# Designing an antibody Fv against an antibiotic biosynthesis monooxygenase

The target is an antibiotic biosynthesis monooxygenase from Alphaproteobacteria: MFAITAIIKTKKGHEDRMKKALLNVAQYVSLKEPETVSFYISQDISNPCMFTTYEGFPSEAAMERHSSSAAVEIFFGIAQPILDEEVVLFTSREISANLKQNKIKIFALY

The starting Fv, with its heavy (H:) and light (L:) chains each numbered sequentially: VH: QVQLKESGPGLVAPSQSLSITCTVSGFSLSDYILHWVRQPPGKGLEWLGVIFSEGETYYNSALMSRLSINRDNSKSQVFLKLNSLQTDDTAIYYCARRPSVFRSGFDYWGQGTLVTVSA VL: DIQMTQSPASLSASVGETVTITCRASENIFRLLAWYQHKQGKSPQLLVYNADKLAEGVPSRFSGSGSGTQFSLKINSLQPEDFGSYYCQHFLDGINTFGGGTKLEIK

Predicted structure:
Amino acid sequence: MFAITAIIKTKKGHEDRMKKALLNVAQYVSLKEPETVSFYISQDISNPCMFTTYEGFPSEAAMERHSSSAAVEIFFGIAQPILDEEVVLFTSREISANLKQNKIKIFALY
Amino acid sequence: QVQLKESGPGLVAPSQSLSITCTVSGFSLSDYILHWVRQPPGKGLEWLGVIFSEGETYYNSALMSRLSINRDNSKSQVFLKLNSLQTDDTAIYYCARRPSVFRSGFDYWGQGTLVTVSA
Amino acid sequence: DIQMTQSPASLSASVGETVTITCRASENIFRLLAWYQHKQGKSPQLLVYNADKLAEGVPSRFSGSGSGTQFSLKINSLQPEDFGSYYCQHFLDGINTFGGGTKLEIK
Repeated sequence: MFAITAIIKTKKGHEDRMKKALLNVAQYVSLKEPETVSFYISQDISNPCMFTTYEGFPSEAAMERHSSSAAVEIFFGIAQPILDEEVVLFTSREISANLKQNKIKIFALY
Repeated sequence: QVQLKESGPGLVAPSQSLSITCTVSGFSLSDYILHWVRQPPGKGLEWLGVIFSEGETYYNSALMSRLSINRDNSKSQVFLKLNSLQTDDTAIYYCARRPSVFRSGFDYWGQGTLVTVSA
Repeated sequence: DIQMTQSPASLSASVGETVTITCRASENIFRLLAWYQHKQGKSPQLLVYNADKLAEGVPSRFSGSGSGTQFSLKINSLQPEDFGSYYCQHFLDGINTFGGGTKLEIK
């Protein structure tokens, strides 16, 4: 298992534009990347300008295909002018994952 | 070992179509970004277009009405087609690889193939 | 389209000198810029990516700098093998444009 972690800080007032751009990538992944294991996007509770992603892949090849897609290229084109600082990216081998069963059945079905 | 090699017709008459094949080895086409570039004699490099990992294409706006890029991942081949050739389409044509959207620049290039458009 | 203006168009220098080539973008391209060396009869070779990151195998006498609309390639202590043409290239929204090039001649 491989992962991409991104830490994204937007300029004040651009939070909704960044959220929409990230959700567009999530929709692309849902529709076009059946191999992608997970695609989590979080917005910080204290600072709405801060976003994190955690993106799971079964192989390096799957991660490379995602990182070479037009969808990600377009995302960075939208994100660049509204970034407050350079995106921090980590590409990682997943060492451990503990997933607890959620009471919300919708999560289990999606 | 990453390699790219262009194969083209050499000499083509005006108004006809140009087809160039880029054959790659050492990596999977479905995992990387492939670009086409040309250099007319005595001029600089001109970007032609790109095909991304999921197959989306973008083209130089000056050429997009005449230009198409396609690929066959099973044959490790990318194809450039340029219609309605004129003599100013004479150039060395290159294919090149971009490793990901996170890195600007093309880390590997083919040798280039000269195409001459002449009556 | 974004235009890339490269200067100087040609440059003469001696072995051991330091030279700087500049590139200006007509719009903000952030750090989405690369530098190439292109010798006659050979394929272009990547020198710098993301404006200031040295490509694998490129000698440390090459360095890139800049962001936004103004960028530079610096070559310290020129070597005989450094003659040739140099190009900048932008990468924004799936579209690319090369600069007009700089011909470097070694005295």

All structures and binding outcomes here are computed, not measured.

## The edges of the interface

Round 1. In short, what is the expected effect of H:S30D + H:Y32L on binding?

Prediction: Binding is expected to weaken. In CDR-H1, H:D30 leans more on the target's R65 than serine did (target residues carry no prefix). However, H:L32 gives up the tyrosine's packing on E64, and H:P99 loses its backbone hydrogen bond to S68. H:F27 moves against E64, apparently without making up the difference.

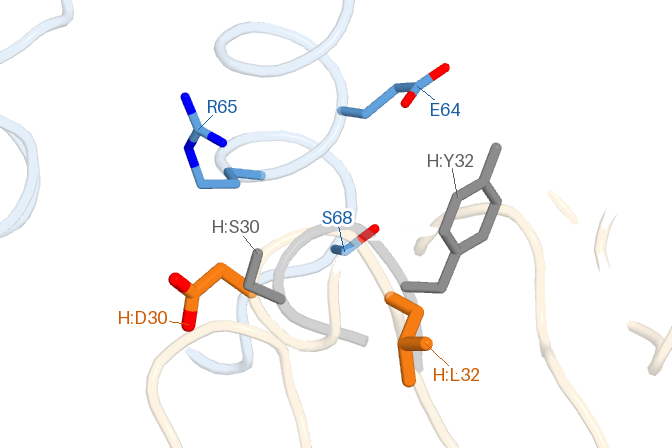
H:Y32L and H:S30D near E64, R65 and S68, with old side chains gray, new ones orange and target residues blue. Only one of the repeated predictions is pictured each time, with dashes for its possible hydrogen bonds; only those that persist from model to model count as bonds in the text.

Round 2. Would you expect L:F30S + L:D93T to destabilise the complex?

Prediction: No, stability likely stays about the same. In CDR-L1, the small serine keeps the phenylalanine's contact with Q80 but misses P81. In CDR-L3, L:T93 gains a backbone hydrogen bond to E73. L:R31 also forms a salt bridge with E86, L:L92 packs against Q80, and H:V101 reaches F76. Gains and losses may cancel, and the parent sequence is kept.

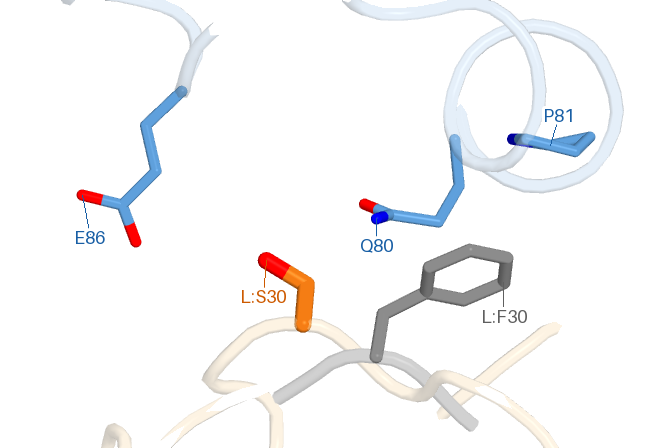
L:F30S with target residues Q80, P81 and E86.

## The loops around target residues 64 to 73

Round 3. Would you keep or drop H:F52M + L:G94S?

Prediction: Drop it; modelled binding suffers greatly. The variant has no reliable pose, so only the parent offers clues. There, the CDR-H2 ring of H:F52 lies against S69, A70 and E73, while the backbone of L:G94 hydrogen-bonds to E73. Methionine lacks a flat face, and serine allows fewer backbone shapes than glycine, so either could be responsible.

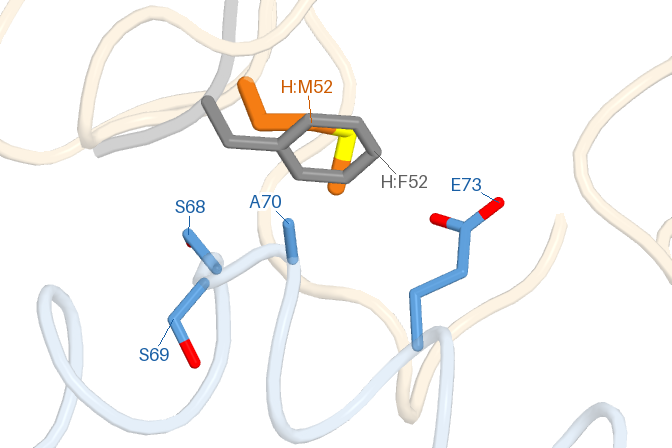
H:F52M with target residues S68, S69, A70 and E73.

Round 4. Briefly, how should H:I33L + H:S53I affect binding?

Prediction: Binding is expected to fall sharply. No convincing complex emerges. In the parent, H:I33 rests on S68, and H:S53 hydrogen-bonds to the backbone of R65, S68 and S69, where a helix gives way to a loop. Isoleucine is bulkier and has no hydroxyl, so it probably fits this polar spot poorly, though H:I33L may contribute.

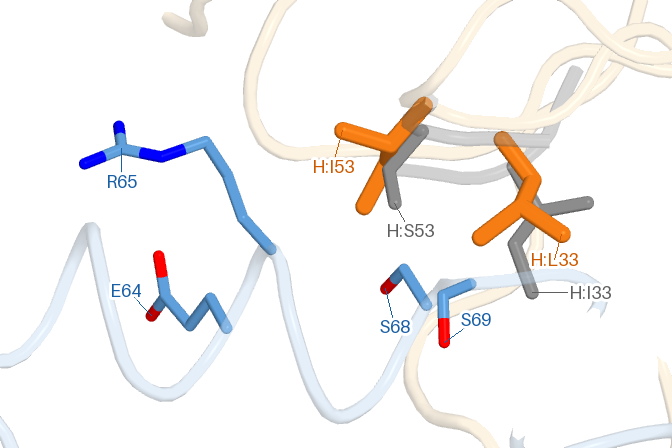
H:S53I and H:I33L laid onto the parent's pose, beside E64, R65, S68 and S69.

Round 5. Is H:Y58K + H:S100K likely to destabilise the complex?

Prediction: Yes, probably severely. The binder cannot be placed with confidence. H:Y58 only grazed A70 and I74, while H:S100 in CDR-H3 sat against S67. A long, charged lysine might crowd that close approach, but the two substitutions cannot be separated.

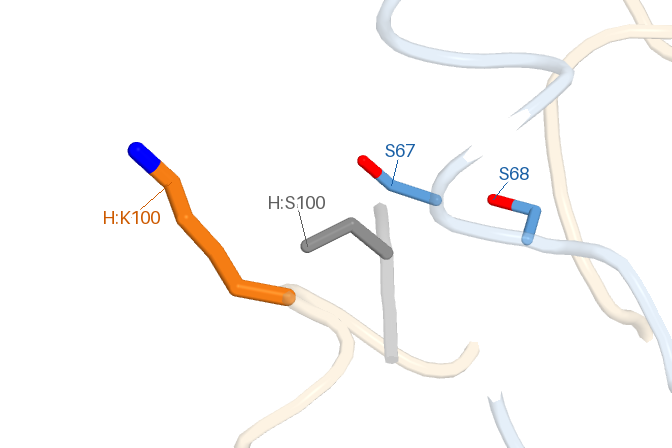
H:S100K with target residues S67 and S68.

Round 6. Should H:R98Y + L:D93T be kept or dropped?

Prediction: Drop it; computed binding is far poorer. The pose becomes uncertain. H:R98 made a salt bridge with E73, which neutral tyrosine cannot reproduce. Since L:D93T was tolerated in round 2, albeit with another partner, the lost arginine is the likelier cause.

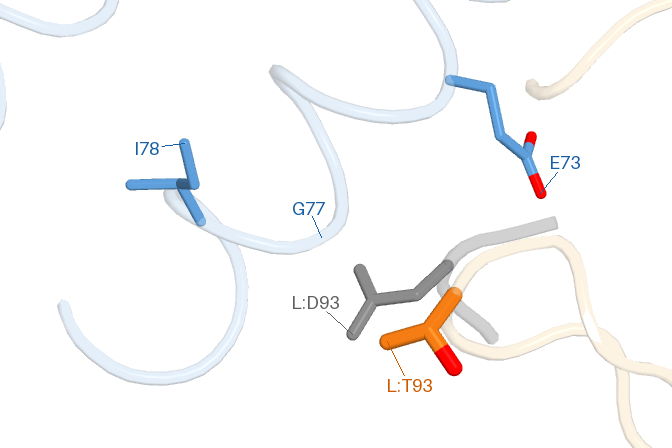
L:D93T laid onto the parent's pose, near E73, G77 and I78.

Round 7. What would H:F52L + L:L92F do to binding?

Prediction: It is expected to diminish binding greatly. Again there is no dependable pose. Leucine keeps position H:52 hydrophobic but removes the ring that covered S69, A70 and E73. L:L92 only brushed E73, although a larger phenylalanine there could disturb its neighbours.

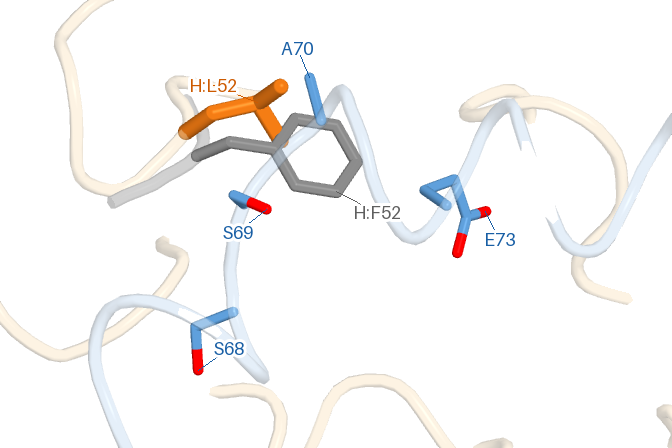
H:F52L laid onto the parent's pose, beside S68, S69, A70 and E73.

Round 8. Would H:I33L + H:P99M make the complex less stable?

Prediction: Yes, likely much less stable. The binder adopts a different pose. H:I33 and the backbone of H:P99 both engaged S68; now H:L33 merely skims E60 and E64, and H:M99 has no lasting contact. Proline may have held CDR-H3 in shape, but H:I33L also featured in round 4 and remains a suspect.

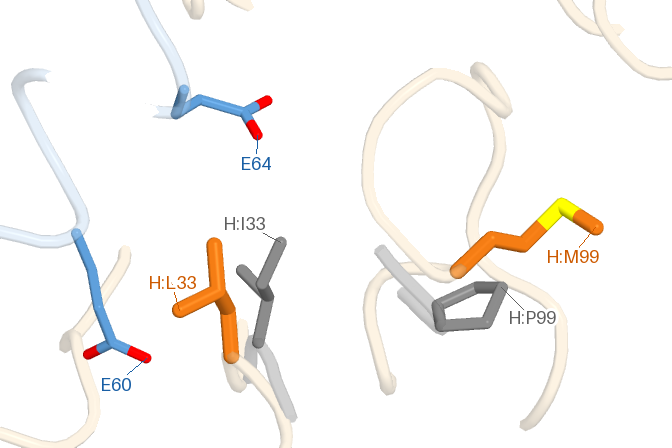
H:I33L and H:P99M near E60 and E64, with the old binder laid onto the new pose.

## CDR-H1, CDR-L1 and the aromatic contacts

Round 9. Would you keep the H:Y32L + L:F30L variant?

Prediction: Drop it; modelled binding suffers. L:L30 touches Q80 but not P81. H:L32 again lets go of E64, and both H:D31 and H:P99 lose backbone hydrogen bonds to S68. The echo of round 1 suggests that leucine at H:32 loosens the hold on this helix.

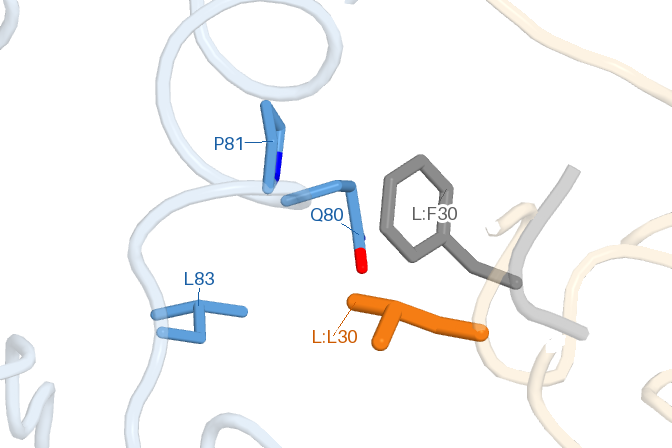
L:F30L with target residues Q80, P81 and L83.

Round 10. What should H:F52Q + H:F102T do to binding?

Prediction: A large loss is expected. No trustworthy pose is found. Two rings go at once: H:F52, and H:F102, which covered S67 and the hydrophobic patch of V72, F76 and L89. Threonine is probably too small to span that patch, though glutamine at H:52 could matter as much.

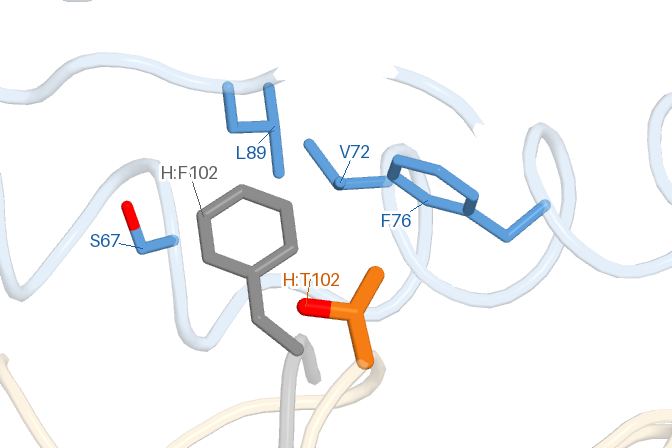
H:F102T laid onto the parent's pose, beside S67, V72, F76 and L89.

Round 11. Would you expect H:F52Y + L:F30Y to destabilise the complex?

Prediction: No, the complex is likely stabilised. H:Y52 preserves the packing on S69, A70 and E73 and adds a hydrogen bond to E73, although L:G94 loses its own bond to that residue. L:Y30 still lies against Q80 and P81. Adding a hydroxyl while keeping the ring plausibly helps at H:52, but neither substitution is tested alone. Both enter the parent sequence.

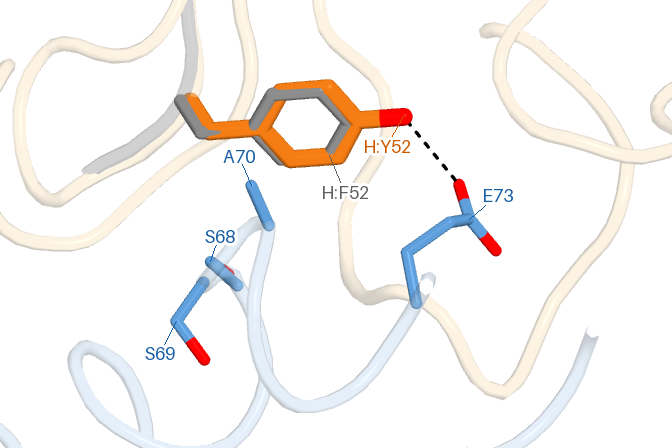
H:F52Y with target residues S68, S69, A70 and E73.

Round 12. Keep or drop H:Y58L + L:Y30I?

Prediction: Drop it; computed binding worsens greatly. H:L58 loses the tyrosine's faint contact with A70 and I74, and L:I30 holds Q80 but not P81. These small changes do not explain so large a fall, especially as losing P81 was tolerated in round 2. H:Y58, also replaced in round 5, may have a structural role.

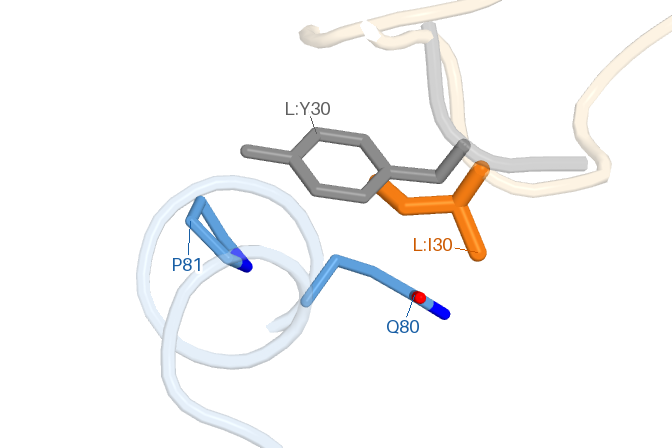
L:Y30I with target residues Q80 and P81.

## The heavy-chain loops and the target's polar surface

Round 13. What effect do you expect from H:Y52N + H:S53R?

Prediction: Binding is expected to drop steeply. The variant finds no settled pose. Asparagine can hydrogen-bond but cannot match the tyrosine's broad face. Arginine puts bulk and positive charge where a small serine met the target's backbone, close to R65. Either could upset the fit of CDR-H2.

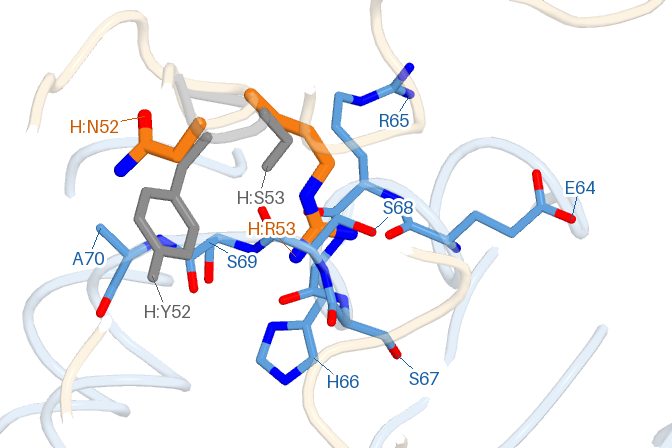
H:S53R and H:Y52N laid onto the parent's pose, along target residues E64 to A70.

Round 14. Would H:E54D + H:V101I destabilise the complex?

Prediction: Yes, likely by a wide margin. H:D54 keeps the glutamate's packing on S69 and A70 and its hydrogen bonds to the backbone of A70 and A71. H:I101 retains the backbone bond to S67, but its packing shifts from S67 and S68 toward F76. H:Y32 also stops packing on E64, and H:F102 on V72. The extra carbon at H:101 may nudge the binder out of its seat.

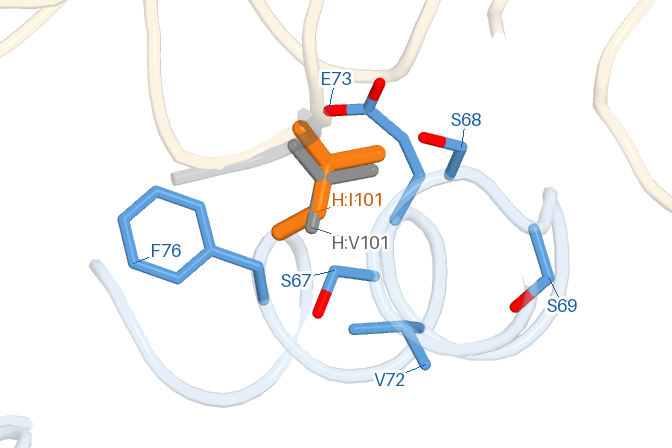
H:V101I with target residues S67, S68, S69, V72, E73 and F76.

Round 15. Would you keep or drop H:Y32K + H:E54D?

Prediction: Keep it; modelled binding improves. H:Y32 packed on and hydrogen-bonded to E64, whereas H:K32 forms a salt bridge with it, an option leucine never had. H:D54 adds a hydrogen bond to Y28 and still binds the backbone of A70 and A71, at the start of a helix where negative charge is generally welcome. Both join the parent sequence with the credit undivided, and H:V101I now looks the likelier problem in round 14.

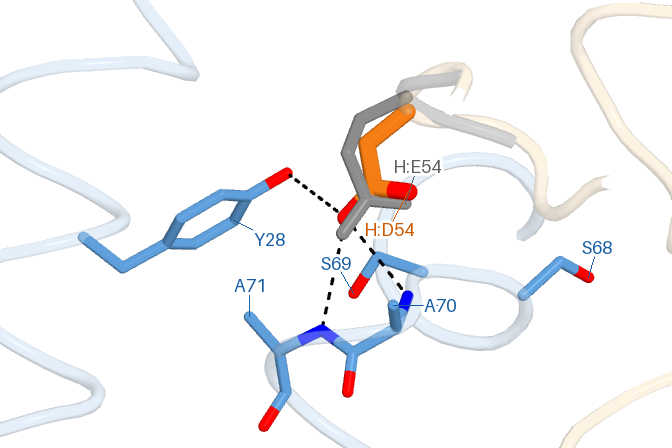
H:E54D with target residues Y28, S68, S69, A70 and A71.

Round 16. Briefly, what is the expected effect of H:E56V + H:F102Y?

Prediction: It is expected to enhance binding. H:V56 rests on A70 as glutamate did, and a nonpolar side chain may suit that alanine better. H:Y102 keeps the ring against S67, F76 and L89 while adding a hydrogen bond to S67. Either could supply the gain, and both are carried forward.

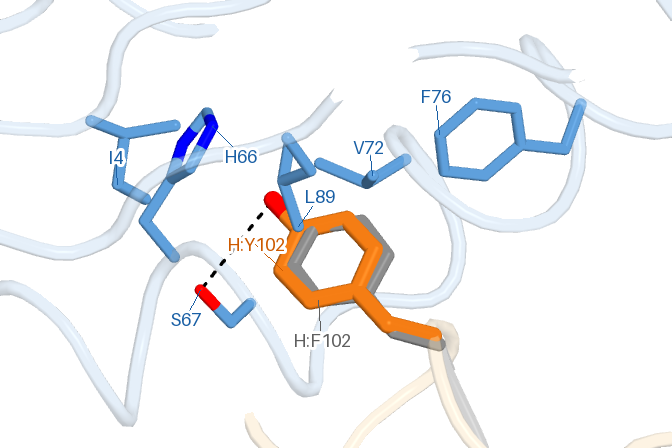
H:F102Y with target residues I4, H66, S67, V72, F76 and L89.

Round 17. Would you expect H:D31N + L:L32N to destabilise the complex?

Prediction: No, stability likely stays about the same. H:N31 trades a salt bridge with R65 for a hydrogen bond, but also removes a negative charge near E64, and these effects may offset each other. Its contacts with A61 and S68 persist. L:N32 just reaches Q80, where leucine had no steady contact, and L:F91 now packs on E73. The parent sequence stands.

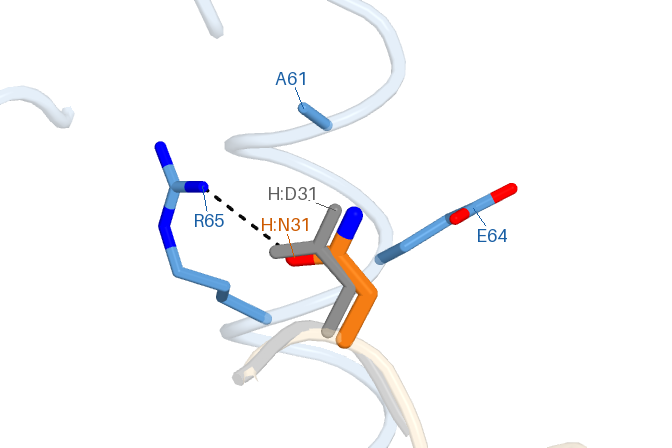
H:D31N with target residues A61, E64 and R65.

## The whole interface

The best design comes from round 16 and carries H:Y32K + H:F52Y + H:E54D + H:E56V + H:F102Y + L:F30Y. It is predicted to bind far better than the start, with a confidently modelled interface.

Its sequence: VH: QVQLKESGPGLVAPSQSLSITCTVSGFSLSDKILHWVRQPPGKGLEWLGVIYSDGVTYYNSALMSRLSINRDNSKSQVFLKLNSLQTDDTAIYYCARRPSVYRSGFDYWGQGTLVTVSA VL: DIQMTQSPASLSASVGETVTITCRASENIYRLLAWYQHKQGKSPQLLVYNADKLAEGVPSRFSGSGSGTQFSLKINSLQPEDFGSYYCQHFLDGINTFGGGTKLEIK

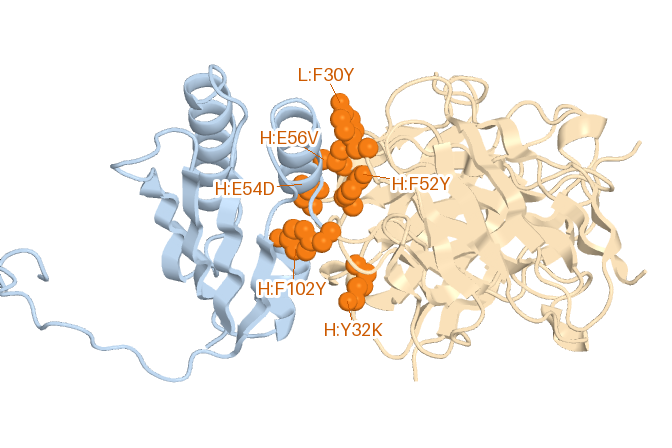
The final complex, with the target pale blue, the binder pale orange and side chains that differ from the start as orange spheres.

The predictions favor a heavy chain that grips the target from E64 to E73. That means tyrosine at H:52 over S69, A70 and E73, a small serine at H:53 against the backbone, and aspartate at H:54 beside Y28, A70 and A71. Valine suits H:56 next to A70. Positive partners suit the two glutamates, H:K32 for E64 and H:R98 for E73, while H:31 appears to accept aspartate or asparagine. In CDR-H3, the compact H:P99, H:S100 and H:V101 fit around S67 and S68, and H:Y102 covers F76 and L89. The light chain's main contact, L:Y30 on Q80 and P81, seems less essential.

The predictions disfavor variants that remove the ring at H:52, H:58 or H:102, enlarge H:53, H:100 or H:101, replace H:R98 or H:P99, or put leucine at H:32 or H:33. Because every substitution came in a pair, these preferences are inferences, best supported where a pattern recurs, as at H:32, H:52 and H:53.